Mutating a nanobody against a methylated-DNA methyltransferase

The target was a methylated-DNA--protein-cysteine methyltransferase from the Patescibacteria group, or possibly one domain of it. Enzymes of this family repair DNA by moving alkyl groups from guanine onto one of their own cysteines.

Target sequence: MPRKNKEETRVGFRQLVEEAVRQIPKGQTRSYKEVATMVGCPKGARAVARIMANNYDLSVPCHRVIKSDGRLGGYNRGGERKKREILLAEGWVPGN

The site spanned helices and loops. On the target, Val11, Phe13, Leu16 and Val39 formed a hydrophobic patch next to a loop running from Gly40 to Gly44. Lys43 in that loop, with Arg46 and Arg50 in the following helix, supplied positive charge.

Starting nanobody: QVQLVESGGGLAQAGGSLRLSCAASGRTSSIDSMAWFRQPPGKEREFVAAGEWGGSSTYYADSVKGRFTISRDNAKNTVYLQMNSLKPEDTAVYYCAAIVPNPSDPDDYEFYWGQGTQVTVSS

Modelled complex:
């Protein structure tokens, strides 16, 4: 049960990941490992991937998070093909 | 379950240095890593640096690489942030965090936060 009076001192892993992903500019990507590192959990790439897989909040651009080897991975709103379409429309350059 | 106390904040001139300390107590054996975050005025909390509790790996935000160094004194259960070549944009409340794997969910981490310490860098 969250404590309303301590909201700013109770920032948790999910909230940090979501905010880090919101910071990824349009046309750019970050790996799951990079996002995990950006929240102080460099071993947490799998945990980041689960958060992205379960994300339906449109303010969190989870399509901008990809695998470290450059492969896109899944996307819960249309799979890898839809993810690629959105990234390309944003100006993403594959392989960069 | 883990309590953290930051200290060492204050005023600095651009180009100057400060050293932050974060003393951990409680169930410190459960800590996977310690991290520093900061919250600049009017902005969200952002990552600064992290270090493994049981190892030697360290990680830094691009904005502080080469200027800030995270270190640890195992005997004192204390982590430090040495901040050199300070810039006005480093002005923020700095928070220490202890990061503990959630034993009930391998895809989650528990964060324990200190109270924060103010760092102000004037030009």
């Amino acid at each position: 049960m969250p404590r309303k009076n301590k909201e700013e001192t109770r920032v948790g892993f999910r909230q940090l990941v979501e905010e880090a992903v919101r910071q990824i500019p349009k046309g750019q990507t970050r790996s799951y490992k990079e996002v995990a590192t950006m929240v102080g959990c460099p071993k947490g790439a799998r945990a980041v991937a689960r958060i992205m897989a379960n994300n339906y909040d449109l303010s969190v651009p989870c399509h901008r998070v990809i695998k470290s080897d450059g492969r896109l991975g899944g996307y819960n709103r249309g799979g890898e093909r839809k993810k690629r379409e959105i990234l390309l429309a944003e100006g993403w350059v594959p392989g960069n | 379950q883990v309590q953290l106390v930051e200290s060492g904040g204050g005023l600095a001139q651009a180009g100057g240095s400060l050293r932050l300390s974060c003393a951990a107590s409680g169930r410190t054996s459960s800590i996977d890593s310690m991290a520093w975050f900061r919250q600049p005025p009017g902005k969200e909390r952002e990552f600064v640096a992290a270090g493994e509790w049981g190892g030697s790996s360290t990680y830094y935000a691009d904005s502080v690489k080469g200027r800030f160094t995270i270190s640890r004194d195992n005997a004192k259960n204390t982590v430090y942030l040495q901040m050199n070549s300070l810039k006005p944009e480093d002005t923020a409340v700095y928070y220490c965090a202890a990061i503990v794997p959630n034993p009930s969910d391998p895809d989650d981490y528990e964060f324990y936060w200190g109270q924060g310490t103010q760092v102000t860098v004037s030009s």

Residues were numbered sequentially along each chain, without an antibody numbering scheme. The nanobody met the site with its three complementarity-determining loops (CDR1 to CDR3) and part of its framework. Every structure and outcome here was computed, and none was measured at the bench. Each mutant was made from the running best, initially the starting design, and compared with it.

The first mutant changed alanine 50 to leucine in CDR2 and aspartate 108 to leucine in CDR3. The alanine had grazed target Gly40, and the aspartate had lightly touched target Phe13 and Ala47. Predicted affinity fell sharply. No reliable pose emerged, so the cause was unclear, although leucine may have been too bulky at either position.

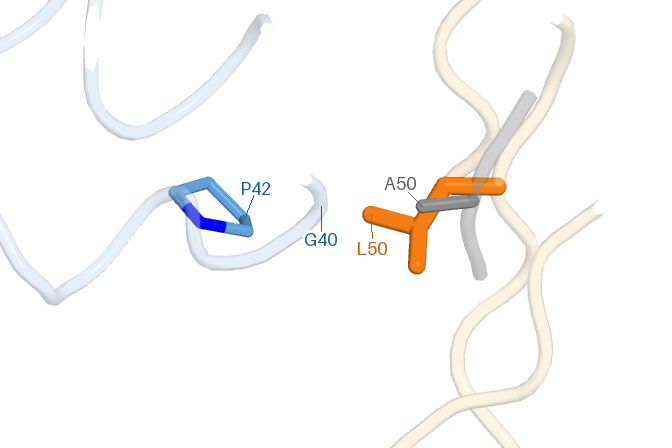
Alanine 50 to leucine near target Gly40 and Pro42, with the old side chain in gray, the new one in orange and target residues in blue. Here and below, any dashes link polar atoms that lie close in one sampled model; a bond that most other predictions lack is treated as absent in the text.

Next, alanine 50 to glutamine alone replaced the methyl group beside target Gly40. This mutant ranked far worse and could not be placed on the target with confidence. Both a polar and a nonpolar replacement had now accompanied large losses, which suggested that the position had room only for a small side chain.

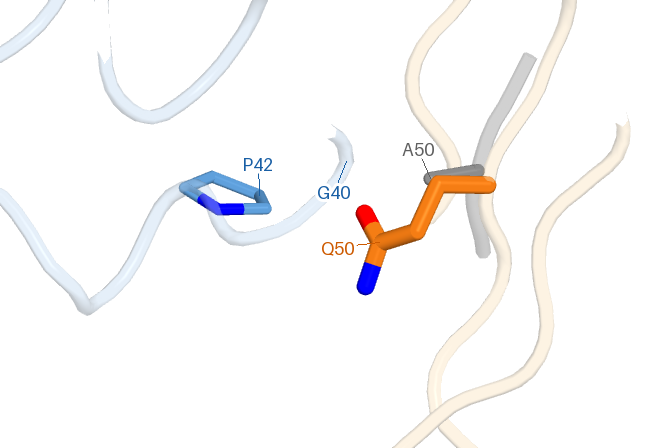
Alanine 50 to glutamine, with target Gly40 and Pro42.

Tyrosine 59 to arginine in CDR2 was paired with tyrosine 109 to methionine in CDR3. The first ring had rested on target Thr37 and Pro42, the second on target Phe13, Cys41 and Gly44. The result was a much poorer predicted binder. Its pose was uncertain, and the loss of flat aromatic packing at either position was a plausible cause.

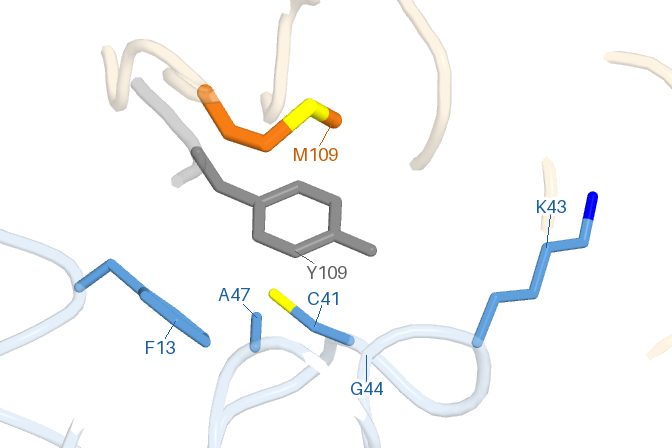
Tyrosine 109 to methionine, laid onto the earlier pose beside target Phe13, Cys41 and Gly44.

In CDR1, aspartate 32 to glutamate lengthened a side chain that formed a salt bridge with target Lys43. The mutant outperformed the starting design in silico and became the running best. The glutamate kept the negative charge but only brushed the lysine, and binder Ile99 lost its packing against target Cys41. These contacts did not explain the gain.

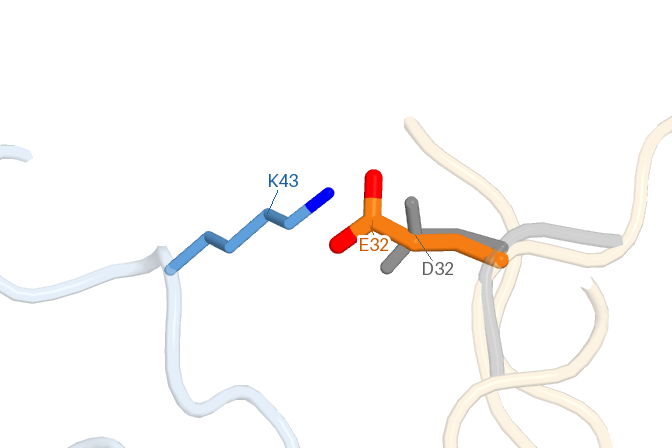
Aspartate 32 to glutamate, next to target Lys43.

Three CDR3 mutations followed together: aspartate 107 to phenylalanine, aspartate 108 to serine and tyrosine 109 to histidine. Binder Asp107 had formed salt bridges with target Arg46 and Arg50, Asp108 had skimmed target Phe13 and Ala47, and Tyr109 had covered target Phe13, Cys41 and Gly44. The predicted effect was strongly negative, with no dependable pose. Lost charge pairing or lost tyrosine packing could have been responsible, but the mutations could not be separated.

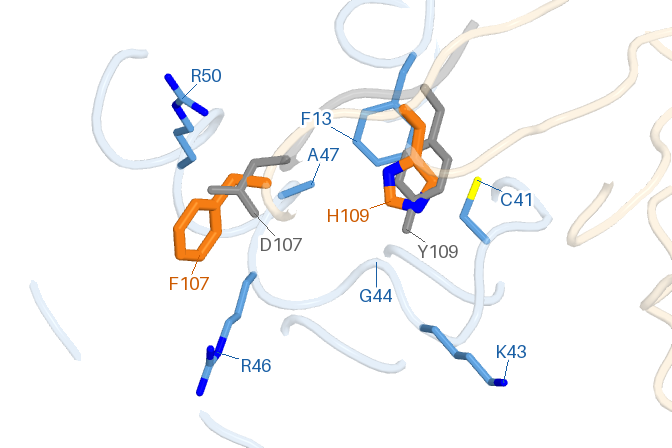
Aspartate 107 to phenylalanine and tyrosine 109 to histidine, with target Phe13, Cys41, Arg46 and Arg50.

Also in CDR3, isoleucine 99 to glycine was combined with phenylalanine 111 to isoleucine. The old isoleucine had leaned on target Gly40, and the phenylalanine on target Phe13, Leu16 and Cys41. Predicted affinity rose, and both mutations were carried forward. Binder Gly99 just reached target Cys41, while Ile111 fitted against target Gly12, Phe13 and Leu16. Binder Glu32, Ala35 and Phe47 gained packing on target Lys43, Gly40 and Thr37 respectively, although Asp107 lost its salt bridge to target Arg50. Together, the smaller side chains may have let the nanobody settle more closely.

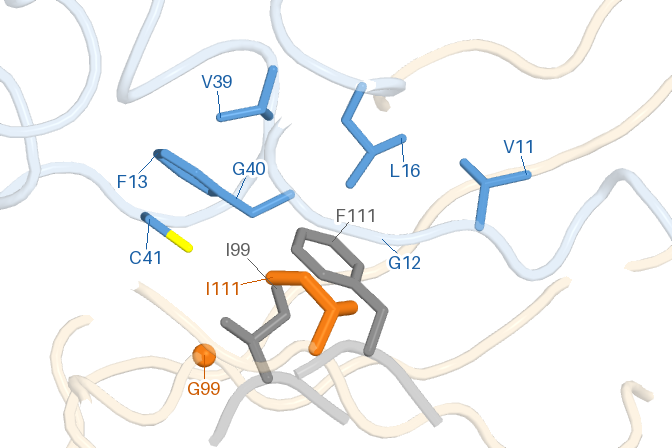
Phenylalanine 111 to isoleucine and isoleucine 99 to glycine, among target Gly12, Phe13, Leu16, Gly40 and Cys41.

The next mutant carried aspartate 105 to tyrosine and aspartate 107 to threonine, both in CDR3. The first aspartate had paired with target Arg50. The second had paired with target Arg46, touched Ala47 and made a backbone hydrogen bond to Arg50. The ranking hardly moved, and the running best stayed. The tyrosine found no steady partner, while the threonine lay against target Ala47 and Arg50. These salt bridges apparently contributed little, as is common where water competes for charges.

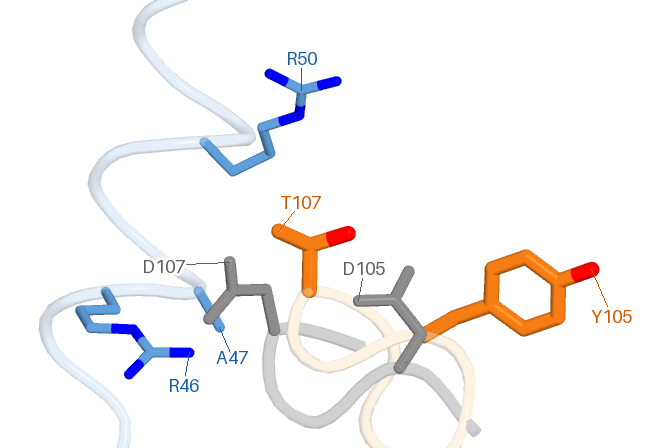
Aspartate 107 to threonine and aspartate 105 to tyrosine, with target Arg46, Ala47 and Arg50.

Glutamate 32 to asparagine in CDR1 came with valine 100 to arginine and asparagine 102 to glycine in CDR3. Only the glutamate had made a steady contact, against target Lys43. This mutant underperformed in silico. The new asparagine still met the lysine, but the pose shifted. Binder Ser33 moved its hydrogen bond from the backbone of target Gly40 to that of Lys43, and binder Asp107 lost its backbone hydrogen bond to target Arg50. Greater positive charge near a basic surface, or a looser CDR3, might have been to blame.

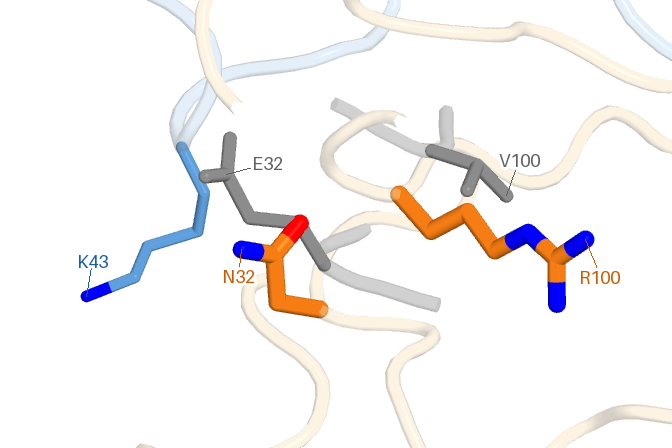
Glutamate 32 to asparagine and valine 100 to arginine, with target Lys43 and the old binder laid onto the new pose.

Isoleucine 111 to tyrosine altered the CDR3 residue seated on target Gly12, Phe13 and Leu16. Predicted affinity dropped steeply, and no trustworthy pose remained. Phenylalanine had been accommodated here in earlier designs, so the ring alone was an unlikely explanation. The hydroxyl probably added length and polarity that the hydrophobic patch could not accept.

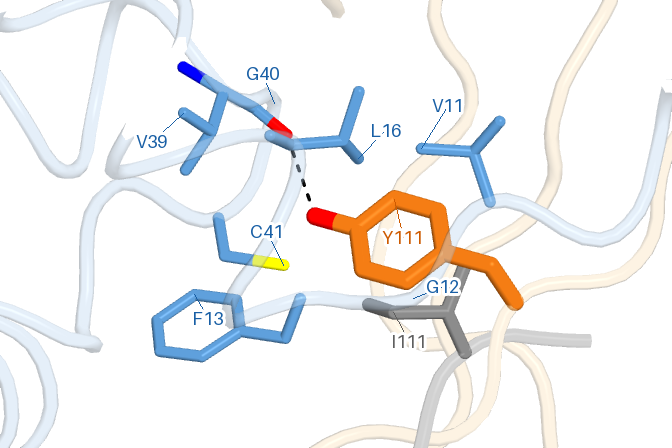
Isoleucine 111 to tyrosine, beside target Gly12, Phe13, Leu16 and Val39.

Glutamate 32 to tryptophan was then tried with isoleucine 111 to glutamate, changing the residues that touched target Lys43 and the hydrophobic patch. The pair ranked far worse. The nanobody adopted a different pose, with the tryptophan against target Arg46, Ala49 and Arg50 and the new glutamate hydrogen-bonded to the backbone of target Tyr75. The cost of burying a charge may have driven it off the patch, though the tryptophan could also have contributed.

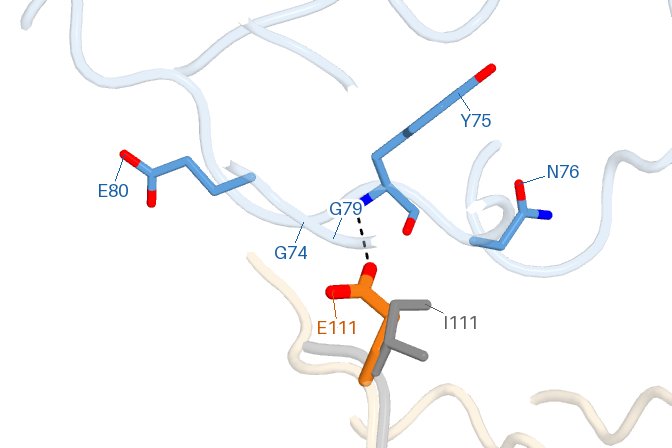
Isoleucine 111 to glutamate near target Gly74, Tyr75 and Asn76, with the old binder laid onto the new pose.

Another mutant spanned all three loops, with methionine 34 to isoleucine in CDR1, glycine 54 to aspartate in CDR2 and serine 104 to arginine in CDR3. None of the old residues had consistently touched the target. It was a better predicted binder and became the running best. Of the new residues, only the aspartate reached the target, at the edge of Lys43. Charge attraction or altered loop shape may have helped, but no single mutation could be credited.

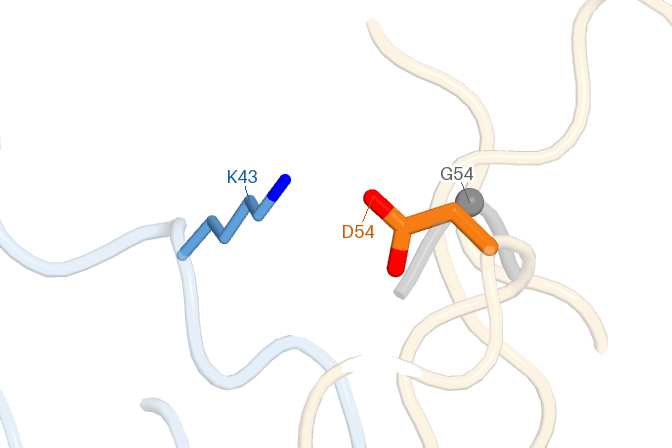
Glycine 54 to aspartate, near target Lys43.

Glycine 99 to glutamine added a side chain where CDR3 had only grazed target Cys41. The predicted effect was negative. The glutamine pressed against target Gly40 and Cys41, while target Leu16 lost its contact with binder Ile111 and gained one with Phe37. Bulk here seemed to disturb the neighbouring packing, consistent with the earlier gain in the mutant that introduced the glycine.

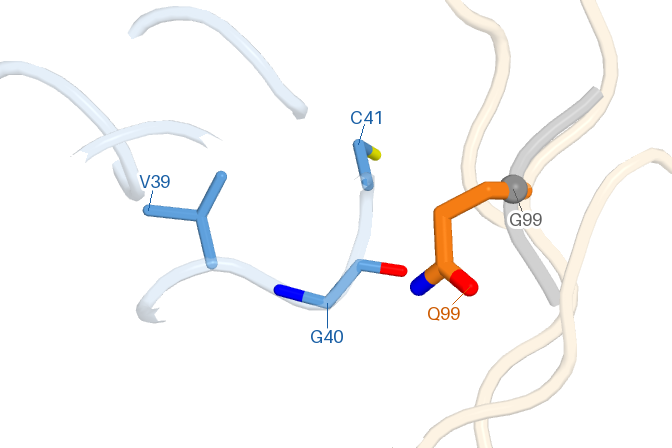
Glycine 99 to glutamine, with target Val39, Gly40 and Cys41.

Glutamate 32 to arginine and serine 33 to leucine in CDR1 were combined with glutamate 52 to tryptophan in CDR2. Both glutamates had touched target Lys43, the latter through a salt bridge, and the serine had hydrogen-bonded to the backbone of target Gly40. The mutant underperformed badly in silico and had no well-defined pose. Charge repulsion, crowding and the lost hydrogen bond were all possible causes.

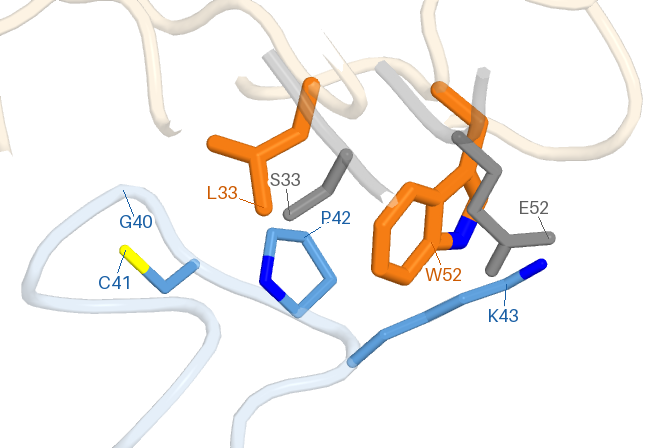
Serine 33 to leucine and glutamate 52 to tryptophan, along target Gly40 to Lys43.

Aspartate 105 to arginine reversed the charge of a CDR3 residue paired with target Arg50. Predicted affinity was essentially unchanged, and the mutation was not kept. The new arginine made no lasting target contact and presumably turned toward solvent. As with tyrosine at this position, the salt bridge appeared dispensable.

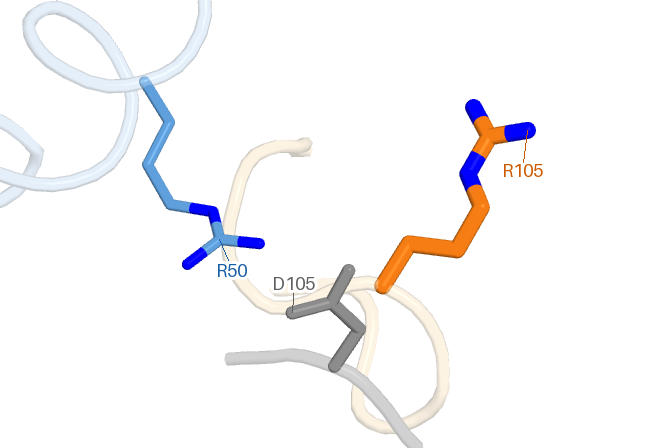
Aspartate 105 to arginine, with target Arg50.

Serine 33 to valine replaced the CDR1 residue that hydrogen-bonded to the backbone of target Gly40. This was a far poorer predicted binder, for which no convincing pose was found. Valine has no hydroxyl and branches close to the backbone, so it probably removed the bond, crowded the target loop, or both.

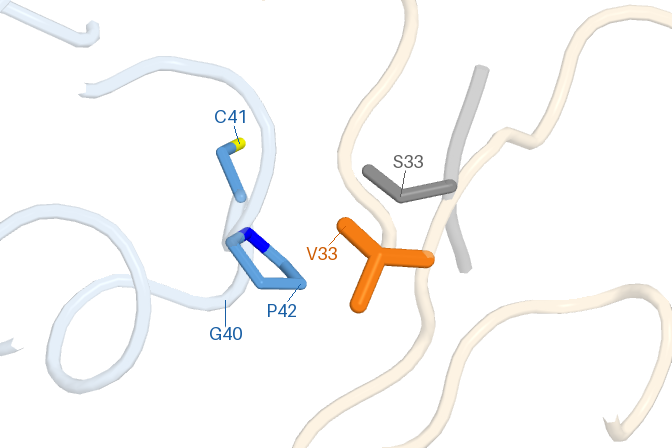
Serine 33 to valine, beside target Gly40, Cys41 and Pro42.

In CDR2, aspartate 54 to asparagine was paired with tyrosine 59 to phenylalanine. The aspartate had lightly touched target Lys43, and the tyrosine had rested on target Thr37 and Pro42. The mutant ranked worse. The phenylalanine kept the ring's contacts, whereas the asparagine had no steady partner. Weaker attraction to the lysine was a reasonable explanation, but the missing hydroxyl could not be excluded.

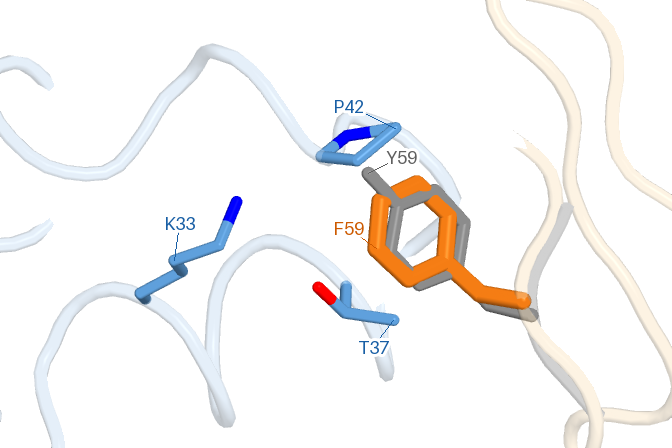
Tyrosine 59 to phenylalanine, with target Lys33, Thr37 and Pro42.

The best design overall carried aspartate 32 to glutamate, methionine 34 to isoleucine, glycine 54 to aspartate, isoleucine 99 to glycine, serine 104 to arginine and phenylalanine 111 to isoleucine. It ranked far better than the start, and its interface was predicted with confidence.

Final sequence: QVQLVESGGGLAQAGGSLRLSCAASGRTSSIESIAWFRQPPGKEREFVAAGEWDGSSTYYADSVKGRFTISRDNAKNTVYLQMNSLKPEDTAVYYCAAGVPNPRDPDDYEIYWGQGTQVTVSS

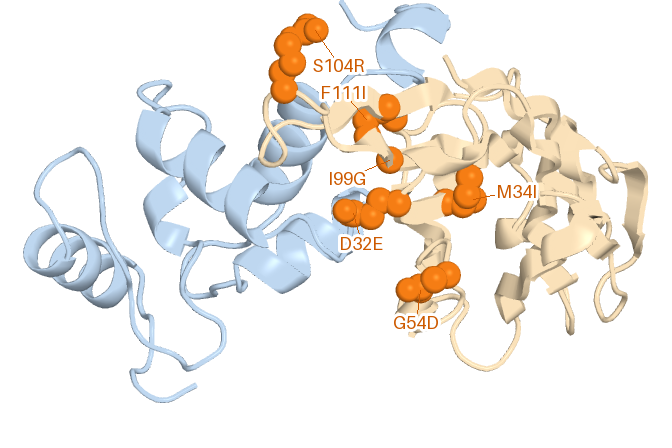
The whole final complex, with the target in pale blue, the binder in pale orange and side chains that differ from the start as orange spheres.

The predictions favored a binder that covered the target's hydrophobic patch with Ile111, Tyr109 and the framework rings of Phe37 and Trp113. Around target Gly40 they favored small binder residues: a hydrogen-bonding Ser33, Ala50 and Gly99, with the aromatic Phe47 and Tyr59 packed nearby. Acidic side chains at binder positions 32, 52 and 54 appeared to suit target Lys43, though their charges were never tested singly. Salt bridges from binder positions 105 and 107 to the target's arginines seemed optional. The clearest things to avoid were larger side chains at binder positions 50 and 99, a hydrophobic replacement for Ser33, and tyrosine, or probably a charge, at position 111.